The target is a dinitrogenase iron-molybdenum cofactor biosynthesis domain-containing protein from Methanosarcinales.

Target sequence: MKIAIPSTEKGGLEDEVELHFGKAATYTIYDSETEEVEVMENTSVHVGGKGLPHELLVKAGVDVVLCSGVGQKIVDLLNKNDIDIFIGADATVQEAIDSWKAGKLYRPKSINVDKDQGLGLTQHSL

Starting minibinder sequence: SEAEIEALKYLPIETQIELMKLVKERLKTVEDPDELKFLRDVFYAMQGNVQDDPKWDEHEKEINKVVRQFLKILRKAEAAQ

A model of the two together, with the target as the first chain:
């Protein structure tokens, strides 16, 4: 599967995780089957923010995103395109991948189906 | 609760940034694993909210500094568990 990590300028396994998912200069794409690494420029920030980066990731065949943090709008867009997303990545891209493999990253807290599922809204407080 | 965490997104970005700083400071002394998880969840929710805010560019350097500090403190706190 292909795993994308927002990276700073040069990308690659030793680059740092970029803290803002949508404004990353590059995405480092790791193929878990071949262990090959590719760096993709985030051209969505080049054209005045017209293209959201999720379209670039879909076109690249990305299956999973690992990032530091992300807003609900991006979670919804990625999930709509069958892209899984995990948060809590930090330090280097390699460390983010290692943490994900170890099950140490977190899923974002989002309402995956409806904004207000009604009956489930207060389940966590009795 | 998740409902309370969801409501954070309605706060002004400046208020969320100040709350992120307070959560980061509380994380330095927390010992209870359930409280650590709650503080972590609250911080991540606000980190996501501020990325979606149209005023992001005005606060980018301040937010990135707080997030980097939080992540360093979180790693220490989780390793001490």

All structures and outcomes here are computed predictions, and none has been tested at the bench.

Does W56A/N64F/R75N make the binder stick better? In the starting design, our initial reference, W56 rests against the target's H20 and K23, N64 touches its L19, and R75 forms a salt bridge with its D90. No, predicted binding is far worse. F64 reaches target L19 and H20, but A56 loses contact and N75 only grazes D90. Binder Q51 also lets go of target H20 and G69. Losing both a large ring and a charge pair probably hurts, though the effects cannot be separated.

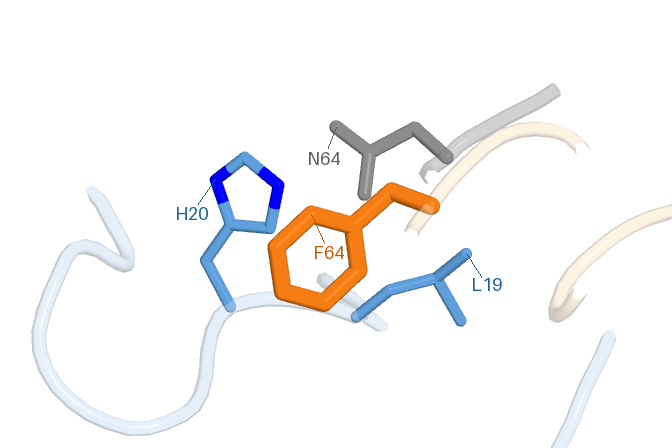
N64F beside target L19 and H20, with the old side chain gray, the new one orange and target residues blue. The close-ups each come from a single predicted structure, whose polar contacts are dashed; the text goes by what most predictions agree on, which may be fewer bonds.

If Q51L/N64W/R68Y were built, would it beat the reference? Binder Q51 hydrogen-bonds to the backbone of target L19 and G69 and also holds H20, while binder N64 and R68 lean on L19. Probably not; it is predicted to fall far short. Both new rings still meet L19, but the binder shifts and L51 touches only target V70. Leucine's side chain cannot hydrogen-bond, a likely handicap against exposed loop backbone.

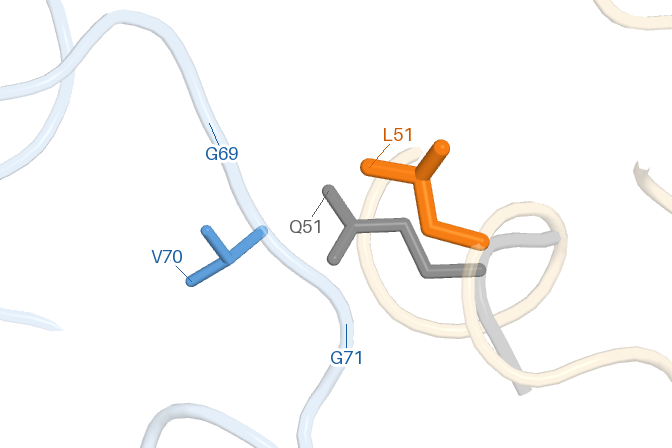
Q51L near target G69, V70 and G71, with the old binder overlaid on the new pose.

Does E78K improve complementarity at the interface? E78, on the binder's fourth helix, hydrogen-bonds to target Y106. No, modelled binding is about unchanged, and the reference stays. K78 bonds to the same tyrosine, plausibly because a hydroxyl can both donate and accept hydrogen bonds.

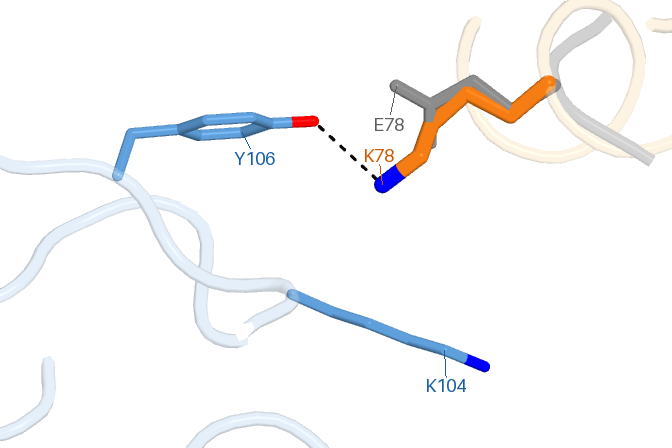
E78K with target K104 and Y106.

What is the expected outcome of R40V/D41N/V67N? On the binder's third helix, R40 lies against target Y106 and hydrogen-bonds to it, while D41 pairs with target K109. On the fourth, V67 touches target L19. Binding is probably much diminished. The pose moves, V40 loses contact, N41 meets target L121 instead, and N67 hardly reaches L19. A polar amide may suit that leucine poorly, but any of the three substitutions could contribute.

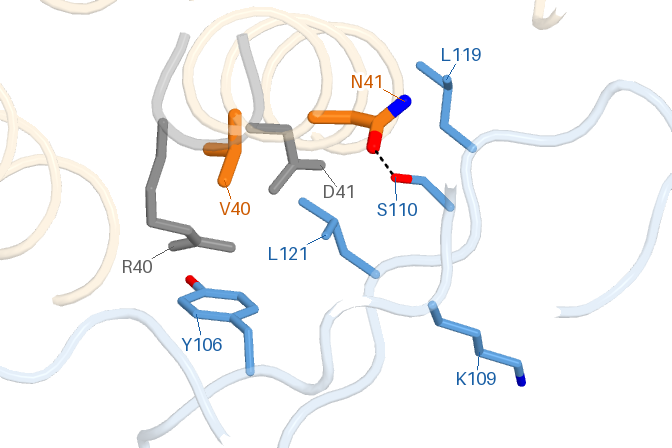
D41N and R40V with target Y106, K109, S110, L119 and L121.

How does R40A alone, which removes the arginine lying on target Y106, affect recognition? Predicted recognition looks essentially the same, and the substitution is not kept. A40 makes no lasting contact, so the arginine seems dispensable. That suggests the previous mutant suffers from something other than its loss.

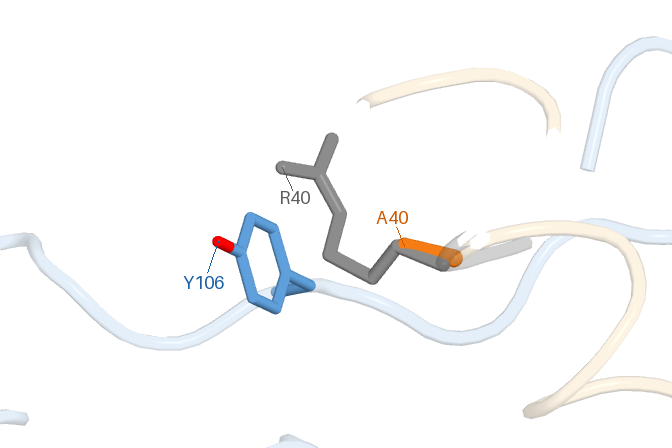
R40A beside target Y106.

Does G48S/V66L weaken or strengthen the grip? Binder G48 only brushes target V70 and G71, and binder V66 has no stable partner. Neither; the computed grip is essentially unchanged, so the reference stands. S48 hydrogen-bonds to the backbone of target V70 and Q72 as the binder shifts. The new bonds may only repay the cost of taking those polar groups out of water.

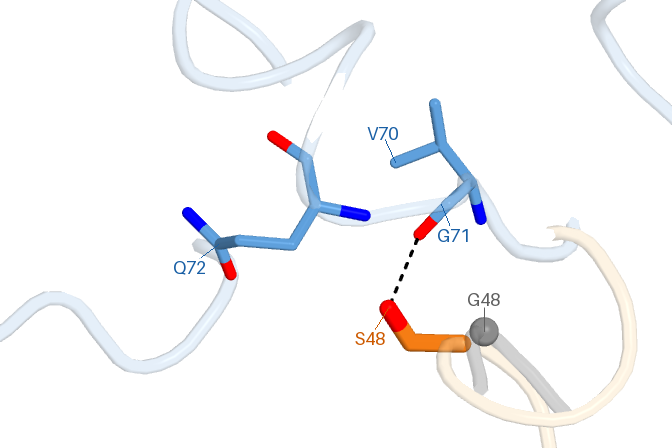
G48S with target V70, G71 and Q72.

Does E4F make the binder stick better? E4 sits on the binder's first helix, with no regular contact with the target. Yes, predicted binding improves, and this mutant becomes the reference. F4 also stays clear of the target. Elsewhere, binder Q51 gains a hydrogen bond to the backbone of target F21, binder D41 trades packing on target K109 for L121, and binder K37 no longer sits near the like-charged K109. Any benefit appears indirect, since contacts at position 4 do not explain it.

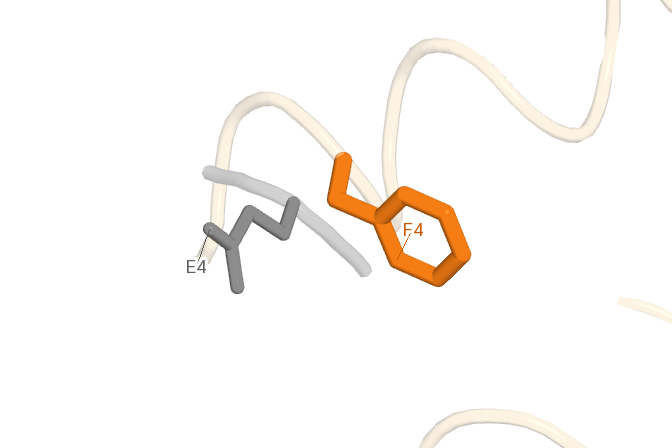
E4F, with no target residue near enough to draw.

Would a Y44F/L71V mutant beat this reference? Binder Y44 nestles against target I87, G88, Y106 and L121, and binder L71 touches target D90. Most likely, yes: predicted binding is better, and both substitutions carry forward. F44 keeps all those partners except L121, and V71 still meets D90. The pose adjusts, bringing binder L74 and E78 against target Y106. This largely nonpolar patch may prefer a ring without a hydroxyl, although neither substitution is tested alone.

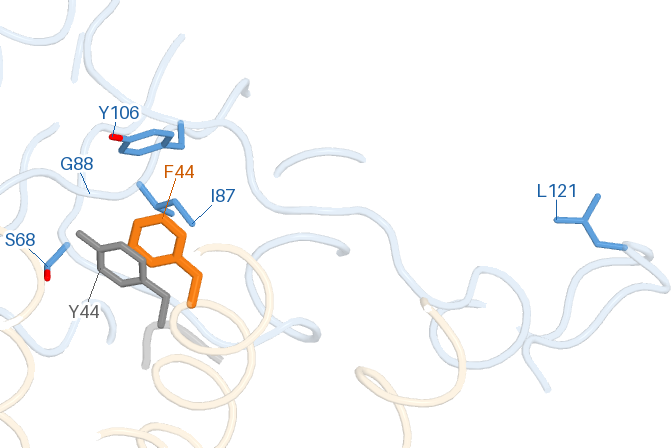
Y44F among target S68, I87, G88, Y106 and L121.

Does E6N improve the fit? In the current reference, E6 on the first helix rests on target I111. No, expected binding stays level, and the substitution is left behind. N6 touches the same isoleucine, so the contact does not seem to need a negative charge.

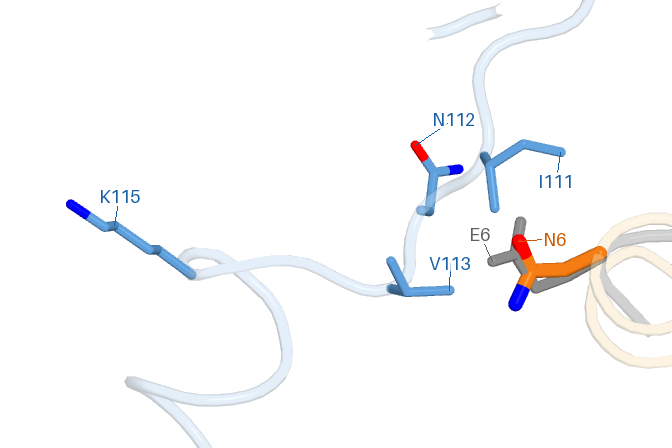
E6N near target I111, N112, V113 and K115.

What should we expect from W56L/L74P/E78R? All three lie on the fourth helix, where W56 covers target H20 and K23, and binder L74 and E78 contact target Y106. Predicted binding drops sharply. The binder repositions, L56 scarcely reaches its partners, and neither P74 nor R78 holds the target. Binder Q51 loses target H20, as it does in the mutant containing W56A. Proline probably distorts the helix, and leucine may be too small to replace tryptophan.

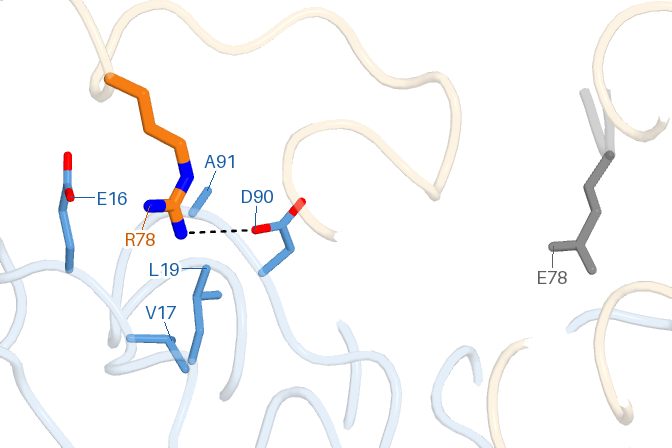
E78R with target E16, V17, L19, D90 and A91, the old binder overlaid on the new pose.

How does Q16N/D41H/V66L affect recognition? Binder Q16 and V66 make no sustained target contact, and D41 now only skims target K109. Recognition suffers in the prediction. The new residues are just as uninvolved, but binder Q51 loses its bond to the backbone of target F21. The local contacts offer no clear explanation.

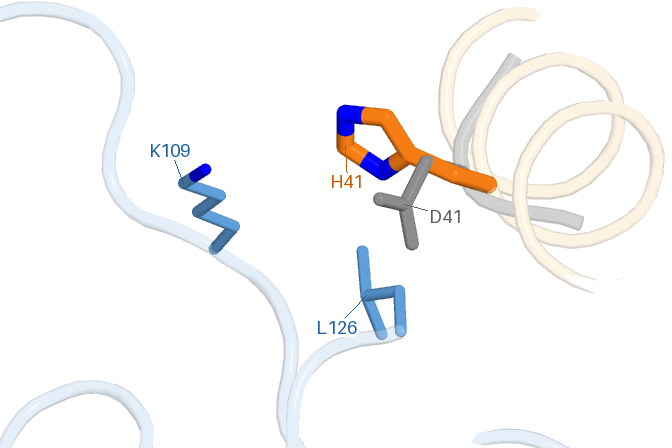
D41H with target K109 and L126.

Does G48S/N64R/R75K loosen or tighten the grip? Binder G48 lies at the edge of target V70 and G71, while N64 touches the target's L19 and R75 pairs with its D90. It loosens the modelled grip. Yet S48 again bonds to the target backbone, R64 adds a salt bridge to target E18, and K75 keeps the one to D90. The pose shifts and binder Q47 comes off target G69, so the added polar contacts may come at the expense of fit.

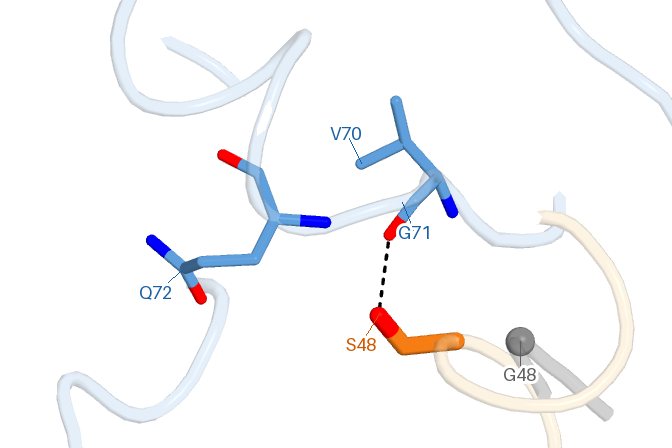
G48S beside target V70, G71 and Q72.

Does K9Q/R40M/W56H help the binder stick? Binder K9 has no consistent partner, R40 lies on target Y106, and W56 spans target H20 and K23. No, computed binding is much worse. Q9 stays uninvolved and M40 keeps Y106, but H56 reaches only H20. The binder shifts, and its Q51 loses the bond to target F21. Since R40A was tolerated earlier, the smaller ring at position 56 is the leading suspect.

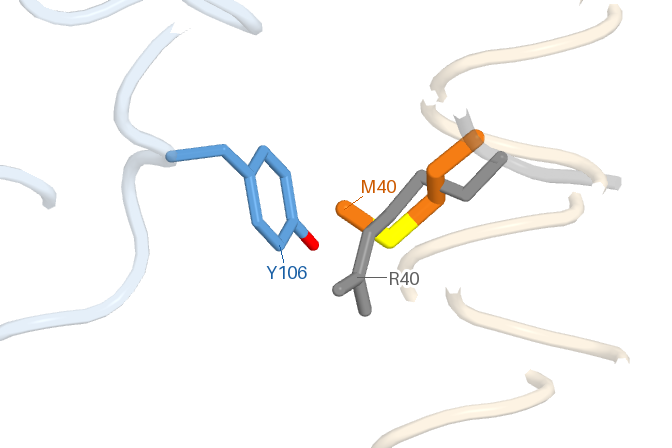
R40M against target Y106.

Would F44H/V67L outperform the reference? Binder F44 sits on target I87, G88 and Y106, while V67 only just reaches target S68. Probably not; predicted binding falls short. In a shifted pose, L67 gains target L19, but H44 loses G88 and binder Q51 loses its bond to target F21. Histidine is smaller and more polar than phenylalanine, and likely covers this patch less well.

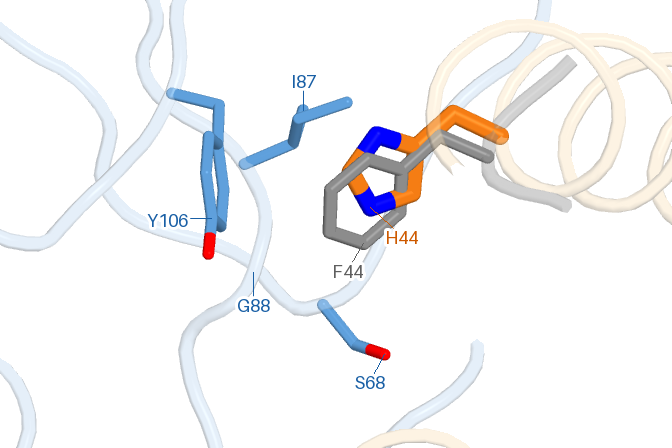
F44H with target S68, I87, G88 and Y106.

Does I5V/D41A/V71L improve complementarity? Binder I5 has no stable target contact, D41 grazes target K109, and V71 touches target D90. Yes, predicted binding improves, making this the reference. V5 remains off the interface and A41 brushes target L126, while the restored L71 reaches target G88 as well as D90. The longer leucine may fill that space better, and alanine may suit a nonpolar neighbour better than aspartate, but the credit cannot be divided.

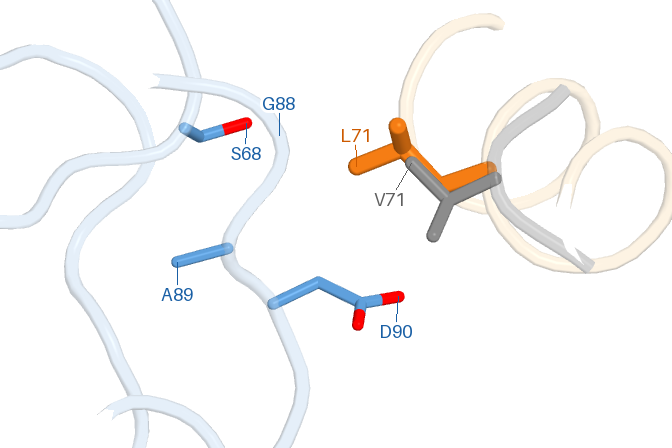
V71L near target S68, G88, A89 and D90.

What is the likely outcome of F44Y/Q47L/N64V? Binder F44 now contacts target I87, G88, Y106 and L126. Binder Q47 hydrogen-bonds to target S68 and rests on G69, and binder N64 touches target L19. Expected binding is greatly diminished. L47 keeps its neighbours without the hydrogen bond, and V64 stays on L19. As the pose moves, Y44 exchanges Y106 and L126 for target L121, and binder L74 and E78 also stop packing against Y106. The lost bond and the returning hydroxyl may both contribute.

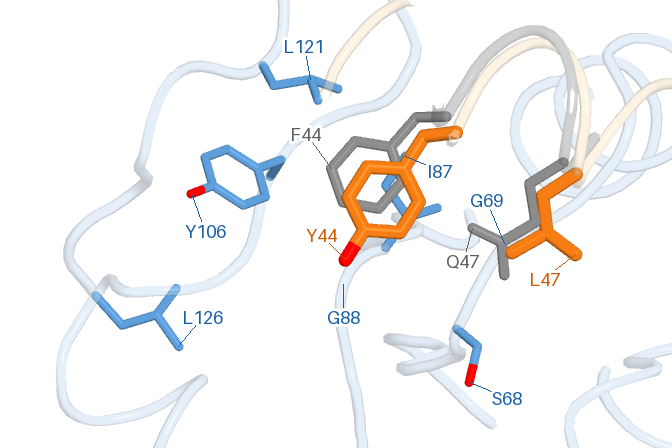
F44Y and Q47L with target S68, G69, I87, G88, Y106, L121 and L126.

The best design in the series carries E4F/I5V/D41A/Y44F, with position 71 back to leucine, and is predicted to bind far better than the start.

Its sequence: SEAFVEALKYLPIETQIELMKLVKERLKTVEDPDELKFLRAVFFAMQGNVQDDPKWDEHEKEINKVVRQFLKILRKAEAAQ

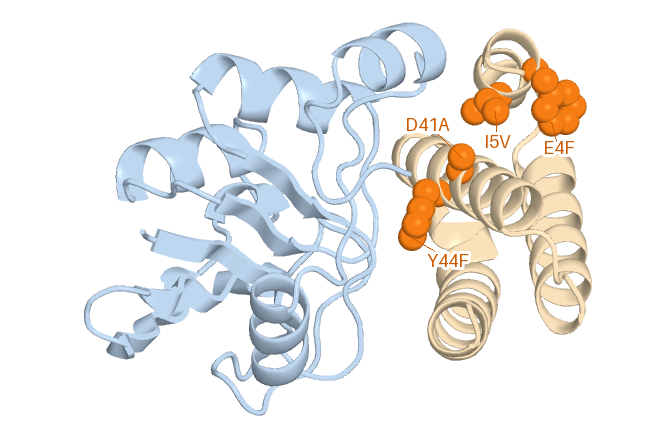
The final complex, with the target pale blue, the binder pale orange and side chains that differ from the start shown as orange spheres.

The predictions favor a binder that lays its third and fourth helices across the target's loops. On the third helix, they favor phenylalanine at 44 against target I87, G88, Y106 and L126, and glutamines at 47 and 51 to hydrogen-bond with target S68 and nearby loop backbone. On the fourth, they favor tryptophan at 56 over target H20 and K23: every mutant replacing it fares far worse, though always alongside other substitutions.

Around that core, the best design sets N64 and R68 on target L19, L71 on target G88 and D90, and L74 and E78 on target Y106. Binder D57 and R75 form salt bridges with target K23 and D90, respectively. Positions 6, 40 and 78 tolerate the single substitutions tried, and phenylalanine at 4 helps without steady contact.

The predictions argue against shrinking W56, replacing either glutamine with leucine, putting histidine at 44 or placing proline in the fourth helix. Extra hydrogen bonds and salt bridges are not enough by themselves to improve predicted binding.